The binder covered a long, largely helical face of an ESAT-6-like protein from Actinomycetes. Exposed tryptophans lay among arginines and glutamates there, beside a proline-containing loop.

Target: MAHSFDELVEIQRAANQAHNRVEELRDSYGPPASSTWTGEQTETWETAWRAWRDLARDVQTAVTEHAQEQGQSRHEVEEALKKAVRHGYEA

Starting binder: EEEEEEEEEEEERLFEFFFKADEKLEKYGKKNRGSREYQNLKEFIYFIFSILFSDSKEEIEEHFDELIELIERNPNLFEVFFRILLQQ

Backbone model:
Amino acid sequence: MAHSFDELVEIQRAANQAHNRVEELRDSYGPPASSTWTGEQTETWETAWRAWRDLARDVQTAVTEHAQEQGQSRHEVEEALKKAVRHGYEA
Amino acid sequence: EEEEEEEEEEEERLFEFFFKADEKLEKYGKKNRGSREYQNLKEFIYFIFSILFSDSKEEIEEHFDELIELIERNPNLFEVFFRILLQQ
């Protein structure tokens, strides 16, 4: 599936939101290795982790495909993508 | 330059390694729900992913410090990690 640069930005934003969710849970529950985690906390964290992992993989796949289609390096695409996402947040 | 291209290929292999590692760890976790060993390995992978995908020197340094602390508290971490990967 071919992705436009705008679509890459959307996938990256979703990945960033998923990452923030994982960090939020980690900050709230404490380290995952803590003996105080309930089964519910563990399940909630693992669900958020899987979402982030899958989105991170989707971003990497989409970046590689876009770079190949455009004749750019992955680094160039990643740099442009991160800048575009940060610009939107500050706006 | 040619060095930049080789670095990108190495990065792609590293990403693939850790994505595959997490998939195998997920299988292990289904059989070892709530184990401290599993949770330590998930935190290890979390810090690795945060370092690999971060564009901020401050975030990289912060998560690297956390990774080192995790390793110091869990001296068998690498042994368990590679055991799980090699046994799958």
């Amino acid at each position: 599936m071919a992705h436009s640069f705008d679509e890459l930005v959307e996938i990256q934003r979703a990945a960033n939101q998923a990452h923030n969710r994982v960090e939020e849970l980690r900050d709230s529950y404490g380290p995952p290795a803590s003996s105080t985690w309930t089964g519910e906390q563990t399940e909630t964290w693992e669900t958020a982790w899987r979402a982030w992992r899958d989105l991170a993989r989707d971003v990497q796949t989409a970046v590689t495909e876009h770079a190949q289609e455009q004749g750019q390096s992955r680094h160039e695409v990643e740099e442009a993508l991160k800048k575009a996402v940060r610009h939107g947040y500050e706006a | 330059e040619e060095e930049e291209e080789e670095e990108e290929e190495e990065e792609e292999r590293l990403f693939e390694f850790f994505f595959k590692a997490d998939e195998k760890l997920e299988k292990y976790g289904k059989k070892n729900r709530g184990s401290r060993e599993y949770q330590n390995l998930k935190e290890f992978i979390y810090f690795i992913f945060s370092i690999l995908f971060s564009d901020s020197k401050e975030e990289i340094e912060e998560h690297f410090d956390e990774l080192i602390e995790l390793i110091e508290r869990n001296p068998n971490l690498f042994e368990v990690f590679f055991r799980i990967l090699l046994q799958q």

All structures and binding effects here were predicted by a model, not found by experiment. Mutations were made in the binder, each set on the working design, the best so far.

## Mutant 1

The mutations were F to M at position 15, E to A at 23, Y to F at 38 and I to S at 45. The old residues touched target Q60, R57, E46 and W49, respectively. Together they were predicted to be tolerated. M15 still met target Q60, while the other contacts faded, suggesting that those were dispensable.

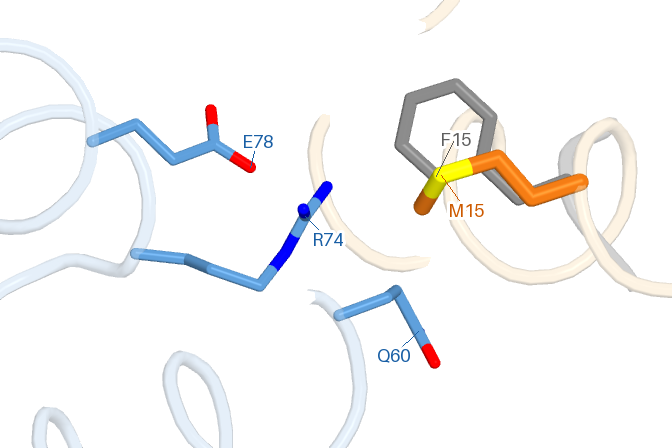
F to M at 15 near target Q60, with the old side chain gray, the new one orange and target residues blue. Throughout, dashed lines are the polar contacts of just the one model drawn; only those that persist from model to model count as bonds in the text.

## Mutant 2

This mutant combined E to Y at position 23, Q to T at 39, S to Y at 50 and F to Y at 53. These had contacted target R57, P32, H19 and the A56/Q60 pair, respectively. Predicted affinity was far lower. The model could not place the binder reliably; crowding by tyrosine at the formerly small position 50 was one possibility.

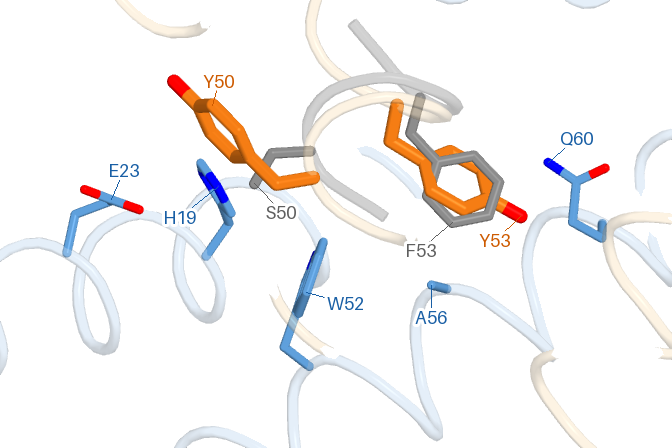
F to Y at 53 and S to Y at 50, with target H19, W52 and Q60.

## Mutant 3

E to P at position 26 and E to F at 66 replaced salt-bridge partners of target R53 and R26. The pair was computed to be strongly unfavorable, with no dependable binding geometry. Lost charges and proline's disruption of the first helix were plausible causes.

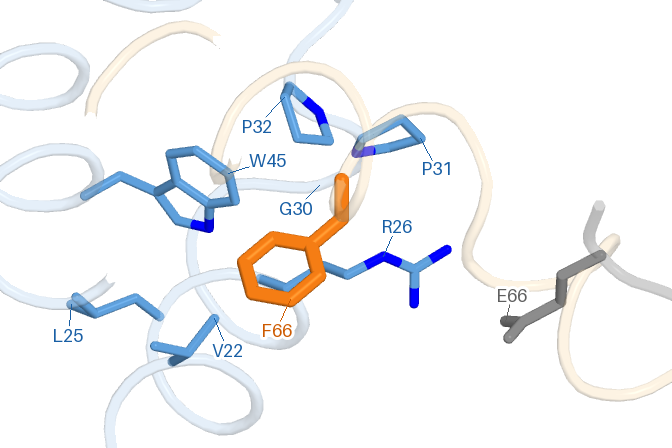
E to F at 66, overlaid on the earlier design's pose, near target R26 and P32.

## Mutant 4

F to L at position 19 and F to L at 47 shrank side chains resting against target R53/R57 and R26, respectively. Predicted affinity was essentially unchanged. L19 kept target R53, while L47 only grazed R26, so neither ring seemed essential.

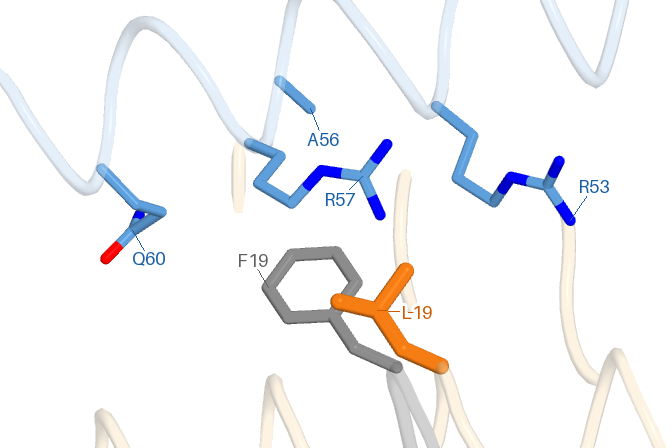
F to L at 19, with target R53 and R57.

## Mutant 5

E to L at position 8 accompanied D to L at 22. Binder E8 had hydrogen-bonded to the target H75 backbone, and binder D22 had bonded to target W49 and R53. The mutant was less likely to bind, by the model. Its placement was uncertain, perhaps because leucine could make none of those polar bonds.

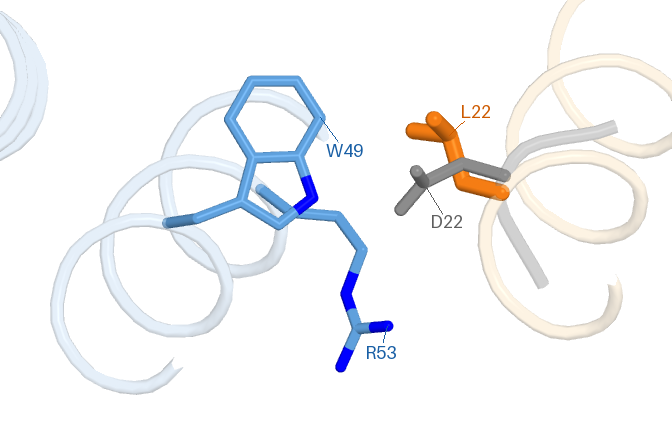
D to L at 22, with target W49 and R53.

## Mutant 6

E to D at position 12 shortened a salt-bridge partner of target R74, and F to A at 15 removed a ring lying against target Q60. Predicted binding held level. D12 preserved the bridge and A15 hardly reached Q60, implying that the ring had contributed little.

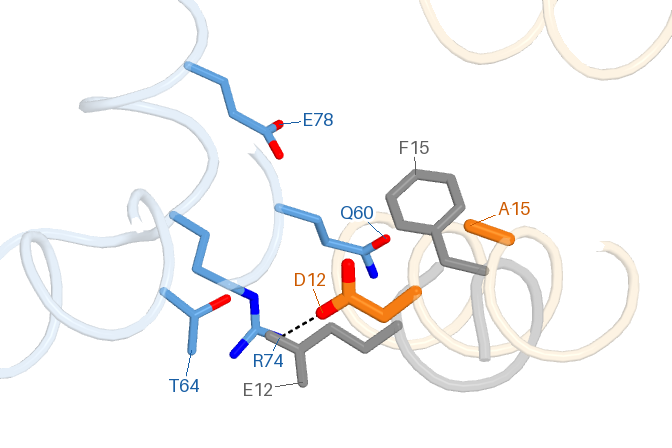
E to D at 12 and F to A at 15, with target R74 and Q60.

## Mutant 7

The mutations were D to S at position 22 and Y to F at 46. Binder D22 had engaged target W49 and R53; binder Y46 had sat among target H19, V22, R26, W49 and W52, hydrogen-bonding to E23. The pair was predicted to strengthen binding greatly and became the working design. S22 hydrogen-bonded to target R53, while F46 nestled against target V22, E23, R26, W45 and W52. Shedding a hydroxyl may have suited this partly nonpolar pocket, though neither mutation was tested alone.

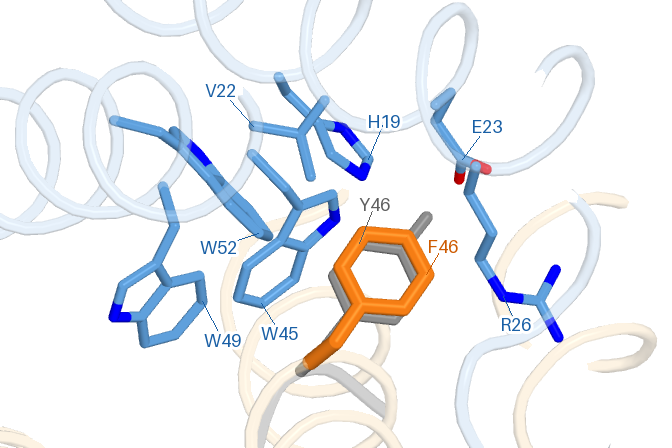
Y to F at 46, among target V22, E23, R26, W45 and W52.

## Mutant 8

Next came E to L at position 4, E to M at 26, E to N at 43 and F to W at 46. The glutamates had bonded to target S73, R50/R53 and R26, respectively, and F46 had occupied the pocket. The set was predicted to be severely damaging, and no trustworthy arrangement emerged. Lost salt bridges or an oversized ring could have been responsible.

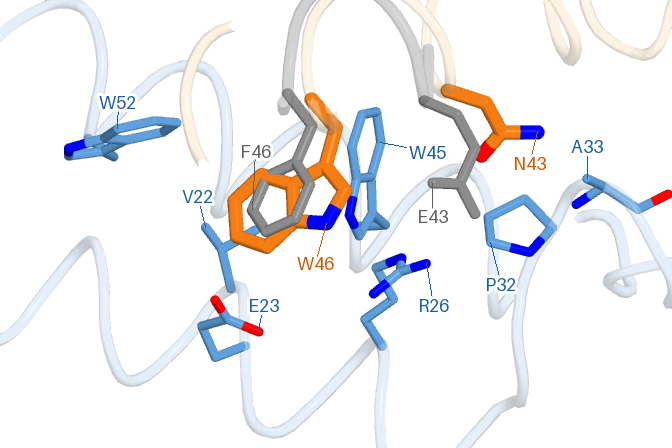
F to W at 46 and E to N at 43, with target R26, P32 and W52.

## Mutant 9

E to L at position 12 replaced a partner of target T64 and R74, and F to E at 47 replaced a ring against target R26. Predicted affinity was higher, and both mutations were carried forward. L12 lay along target R74, while E47 formed a salt bridge with R26, a pairing that may have outweighed the polar bonds lost at 12.

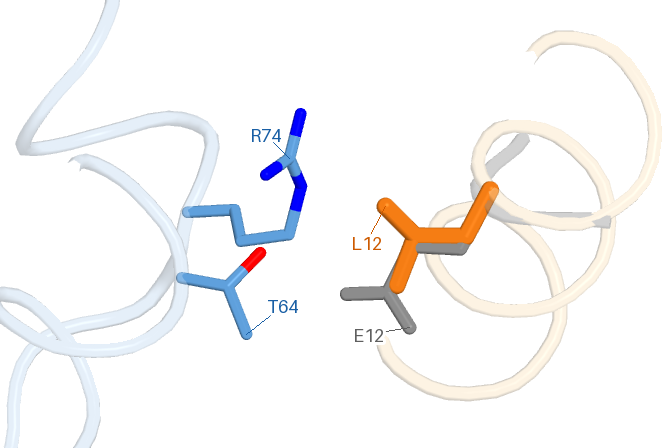
E to L at 12, with target T64 and R74.

## Mutant 10

This mutant carried F to M at position 15, F to I at 19, R to K at 33 and R to N at 36. The rings had touched target Q60 and R53/A56/R57, respectively. Binder R33 had paired with target E46, and binder R36 with the target loop backbone at P32, A33 and S35. Binding was predicted to weaken sharply. M15 skimmed target Q60, I19 retained only R57, and K33 and N36 made no lasting contact. Releasing the loop probably contributed.

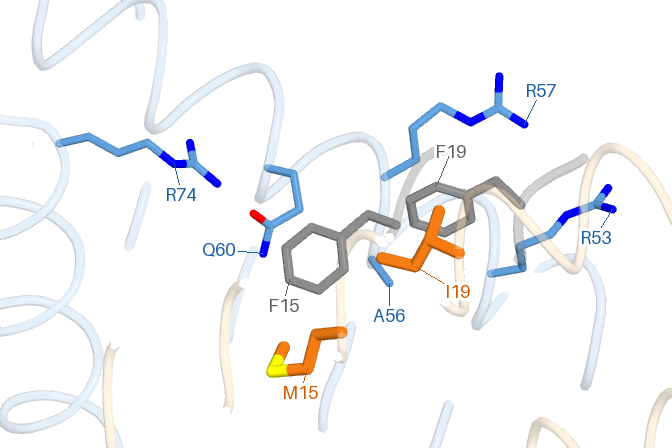
F to I at 19 and F to M at 15, with target R53, R57 and Q60.

## Mutant 11

The mutations were E to N at position 11, E to W at 43, F to K at 46 and S to Q at 50. Binder E11 had sat near the like-charged target E78, and binder E43 had engaged target R26 and the loop. F46 had filled the pocket, with S50 bonding to target H19. The mutant was much less likely to bind, by the model. N11 disengaged, W43 met target P32 and W45, K46 shifted to W49, and Q50 leaned on H19 and W52. Vacating the pocket and losing a bridge to target R26 were likely costs.

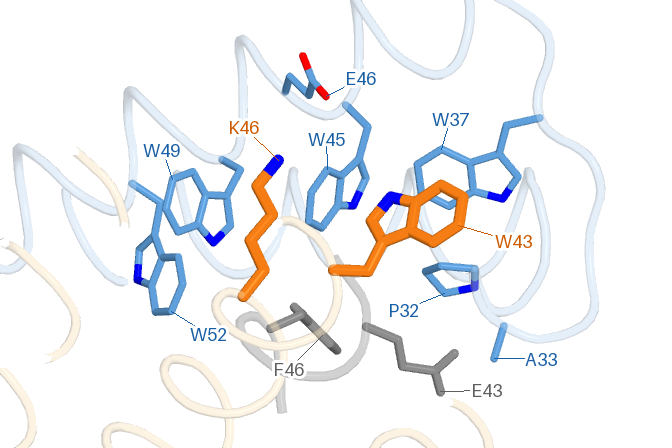
F to K at 46 and E to W at 43, with target P32, W45 and W49.

## Mutant 12

F to K at position 15, F to Y at 19, E to F at 43 and F to L at 53 came together. The rings had covered target R53, A56, R57 and Q60; binder E43 had held target R26 and the loop. Predicted affinity fell steeply. K15 stayed against target Q60, Y19 bonded to the R57 backbone, and L53 moved to W52. F43 met target P32, W37 and W45, but perhaps could not compensate for its lost polar bonds.

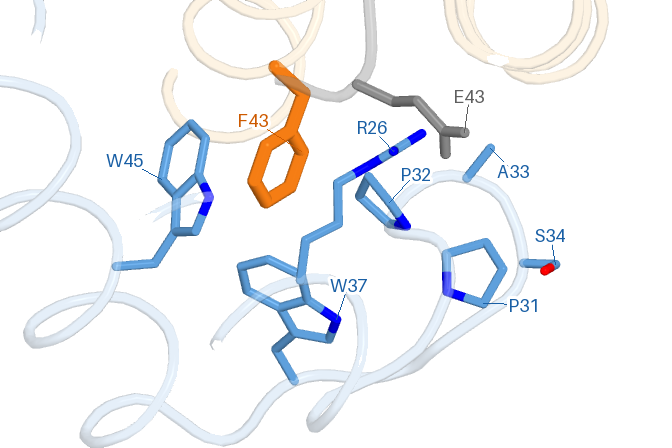
E to F at 43, with target R26, P32, W37 and W45.

## Mutant 13

The mutations were E to V at position 5, F to K at 15, Q to K at 39 and K to M at 42. Binder E5 had lacked a steady partner, F15 had touched target Q60, Q39 had bonded to the target loop, and K42 had lain against target P32, W37 and W45. The combination was computed to be favorable and became the working design. V5 stayed free, while K15 bonded to target Q60 and E78, despite nearby R74. K39 added contact with target W37, and M42 kept its predecessor's neighbors. An uncharged chain plausibly suited those rings, but credit remained shared, and K15 had also appeared in mutant 12.

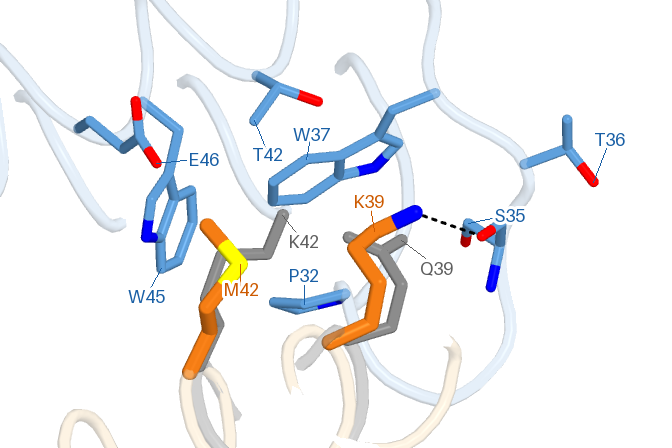
Q to K at 39 and K to M at 42, with target P32, W37 and W45.

## Mutant 14

R to N at position 36 and E to M at 66 altered partners of the target loop backbone and target R26, respectively. The pair was predicted to be highly damaging. Both replacements merely brushed their former partners. As in mutant 10, asparagine seemed too short to grip the loop.

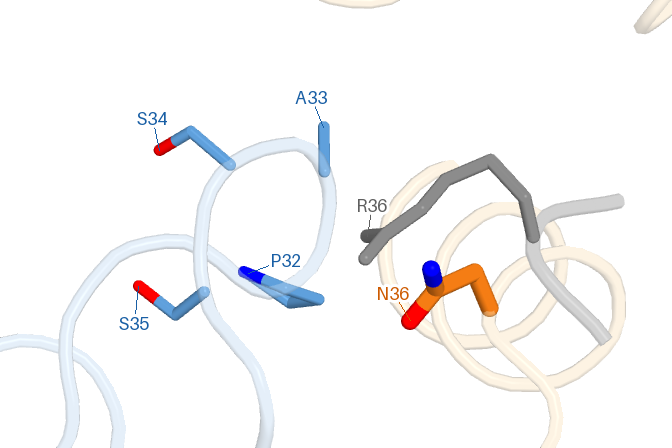
R to N at 36, with target P32, A33 and S35.

## Mutant 15

This mutant combined E to R at position 4, F to D at 19, E to D at 26 and Y to R at 38. Binder E4 was by then unengaged, F19 had spanned target R53, A56, R57 and Q60, and positions 26 and 38 had bonded to target R53 and E46. Predicted affinity was much lower. R4 remained free, D19 touched only target R57, and D26 switched to R50. R38 paired with target E46 but approached the like-charged R50. Lost nonpolar coverage and repulsion may both have mattered.

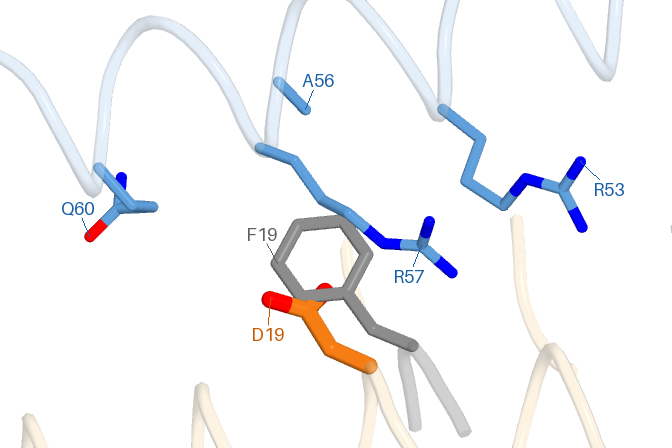
F to D at 19, with target R53, A56, R57 and Q60.

## Mutant 16

E to F at position 23 and D to N at 55 removed salt bridges to target R57 and R86; D55 had also touched target K82. They were predicted to weaken binding. F23 settled against target R53, and N55 hydrogen-bonded to target N16. Because mutant 1 had tolerated losing the charge at 23, the loss at 55 or the added bulk seemed likelier causes.

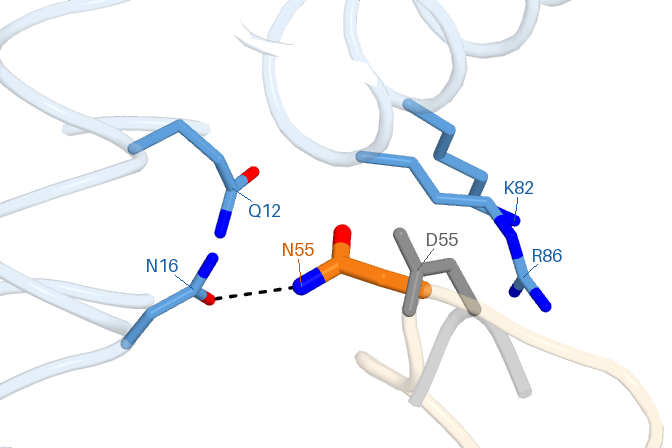
D to N at 55, with target N16, K82 and R86.

## The resulting design

Mutant 13 was the best overall, incorporating the mutations of mutants 7 and 9. Its interface was modelled confidently, and its predicted affinity far exceeded that of the start.

Final binder: EEEEVEEEEEELRLKEFFFKASEKLEKYGKKNRGSREYKNLMEFIFEIFSILFSDSKEEIEEHFDELIELIERNPNLFEVFFRILLQQ

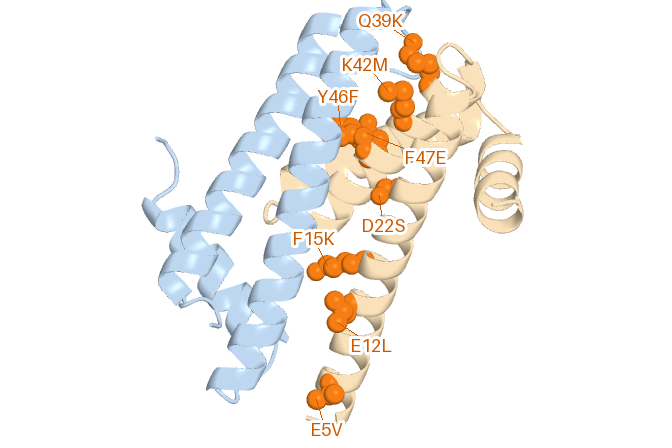
The final complex, with the target pale blue, the binder pale orange and side chains differing from the start as orange spheres.

The predictions favored a nonpolar center with charged partners around it, although grouped mutations left individual contributions uncertain. Binder F46 filled the pocket by target V22 and W52, M42 met target W37 and W45, and the unvaried F49 lay against target W49 and W52. Position 19 accepted phenylalanine or leucine, and F53 covered target A56 and Q60. Small, polar serines suited 22 and 50, while 12 and 15 were permissive.

Around this center, the model favored binder glutamates at 43, 47 and 66 for target R26, glutamate at 26 for target R53, aspartate at 55 for target R86, and arginine at 36 for the loop backbone. The predictions argued against removing these charges, putting lysine or tryptophan at 46, enlarging 50, or placing proline in the first helix.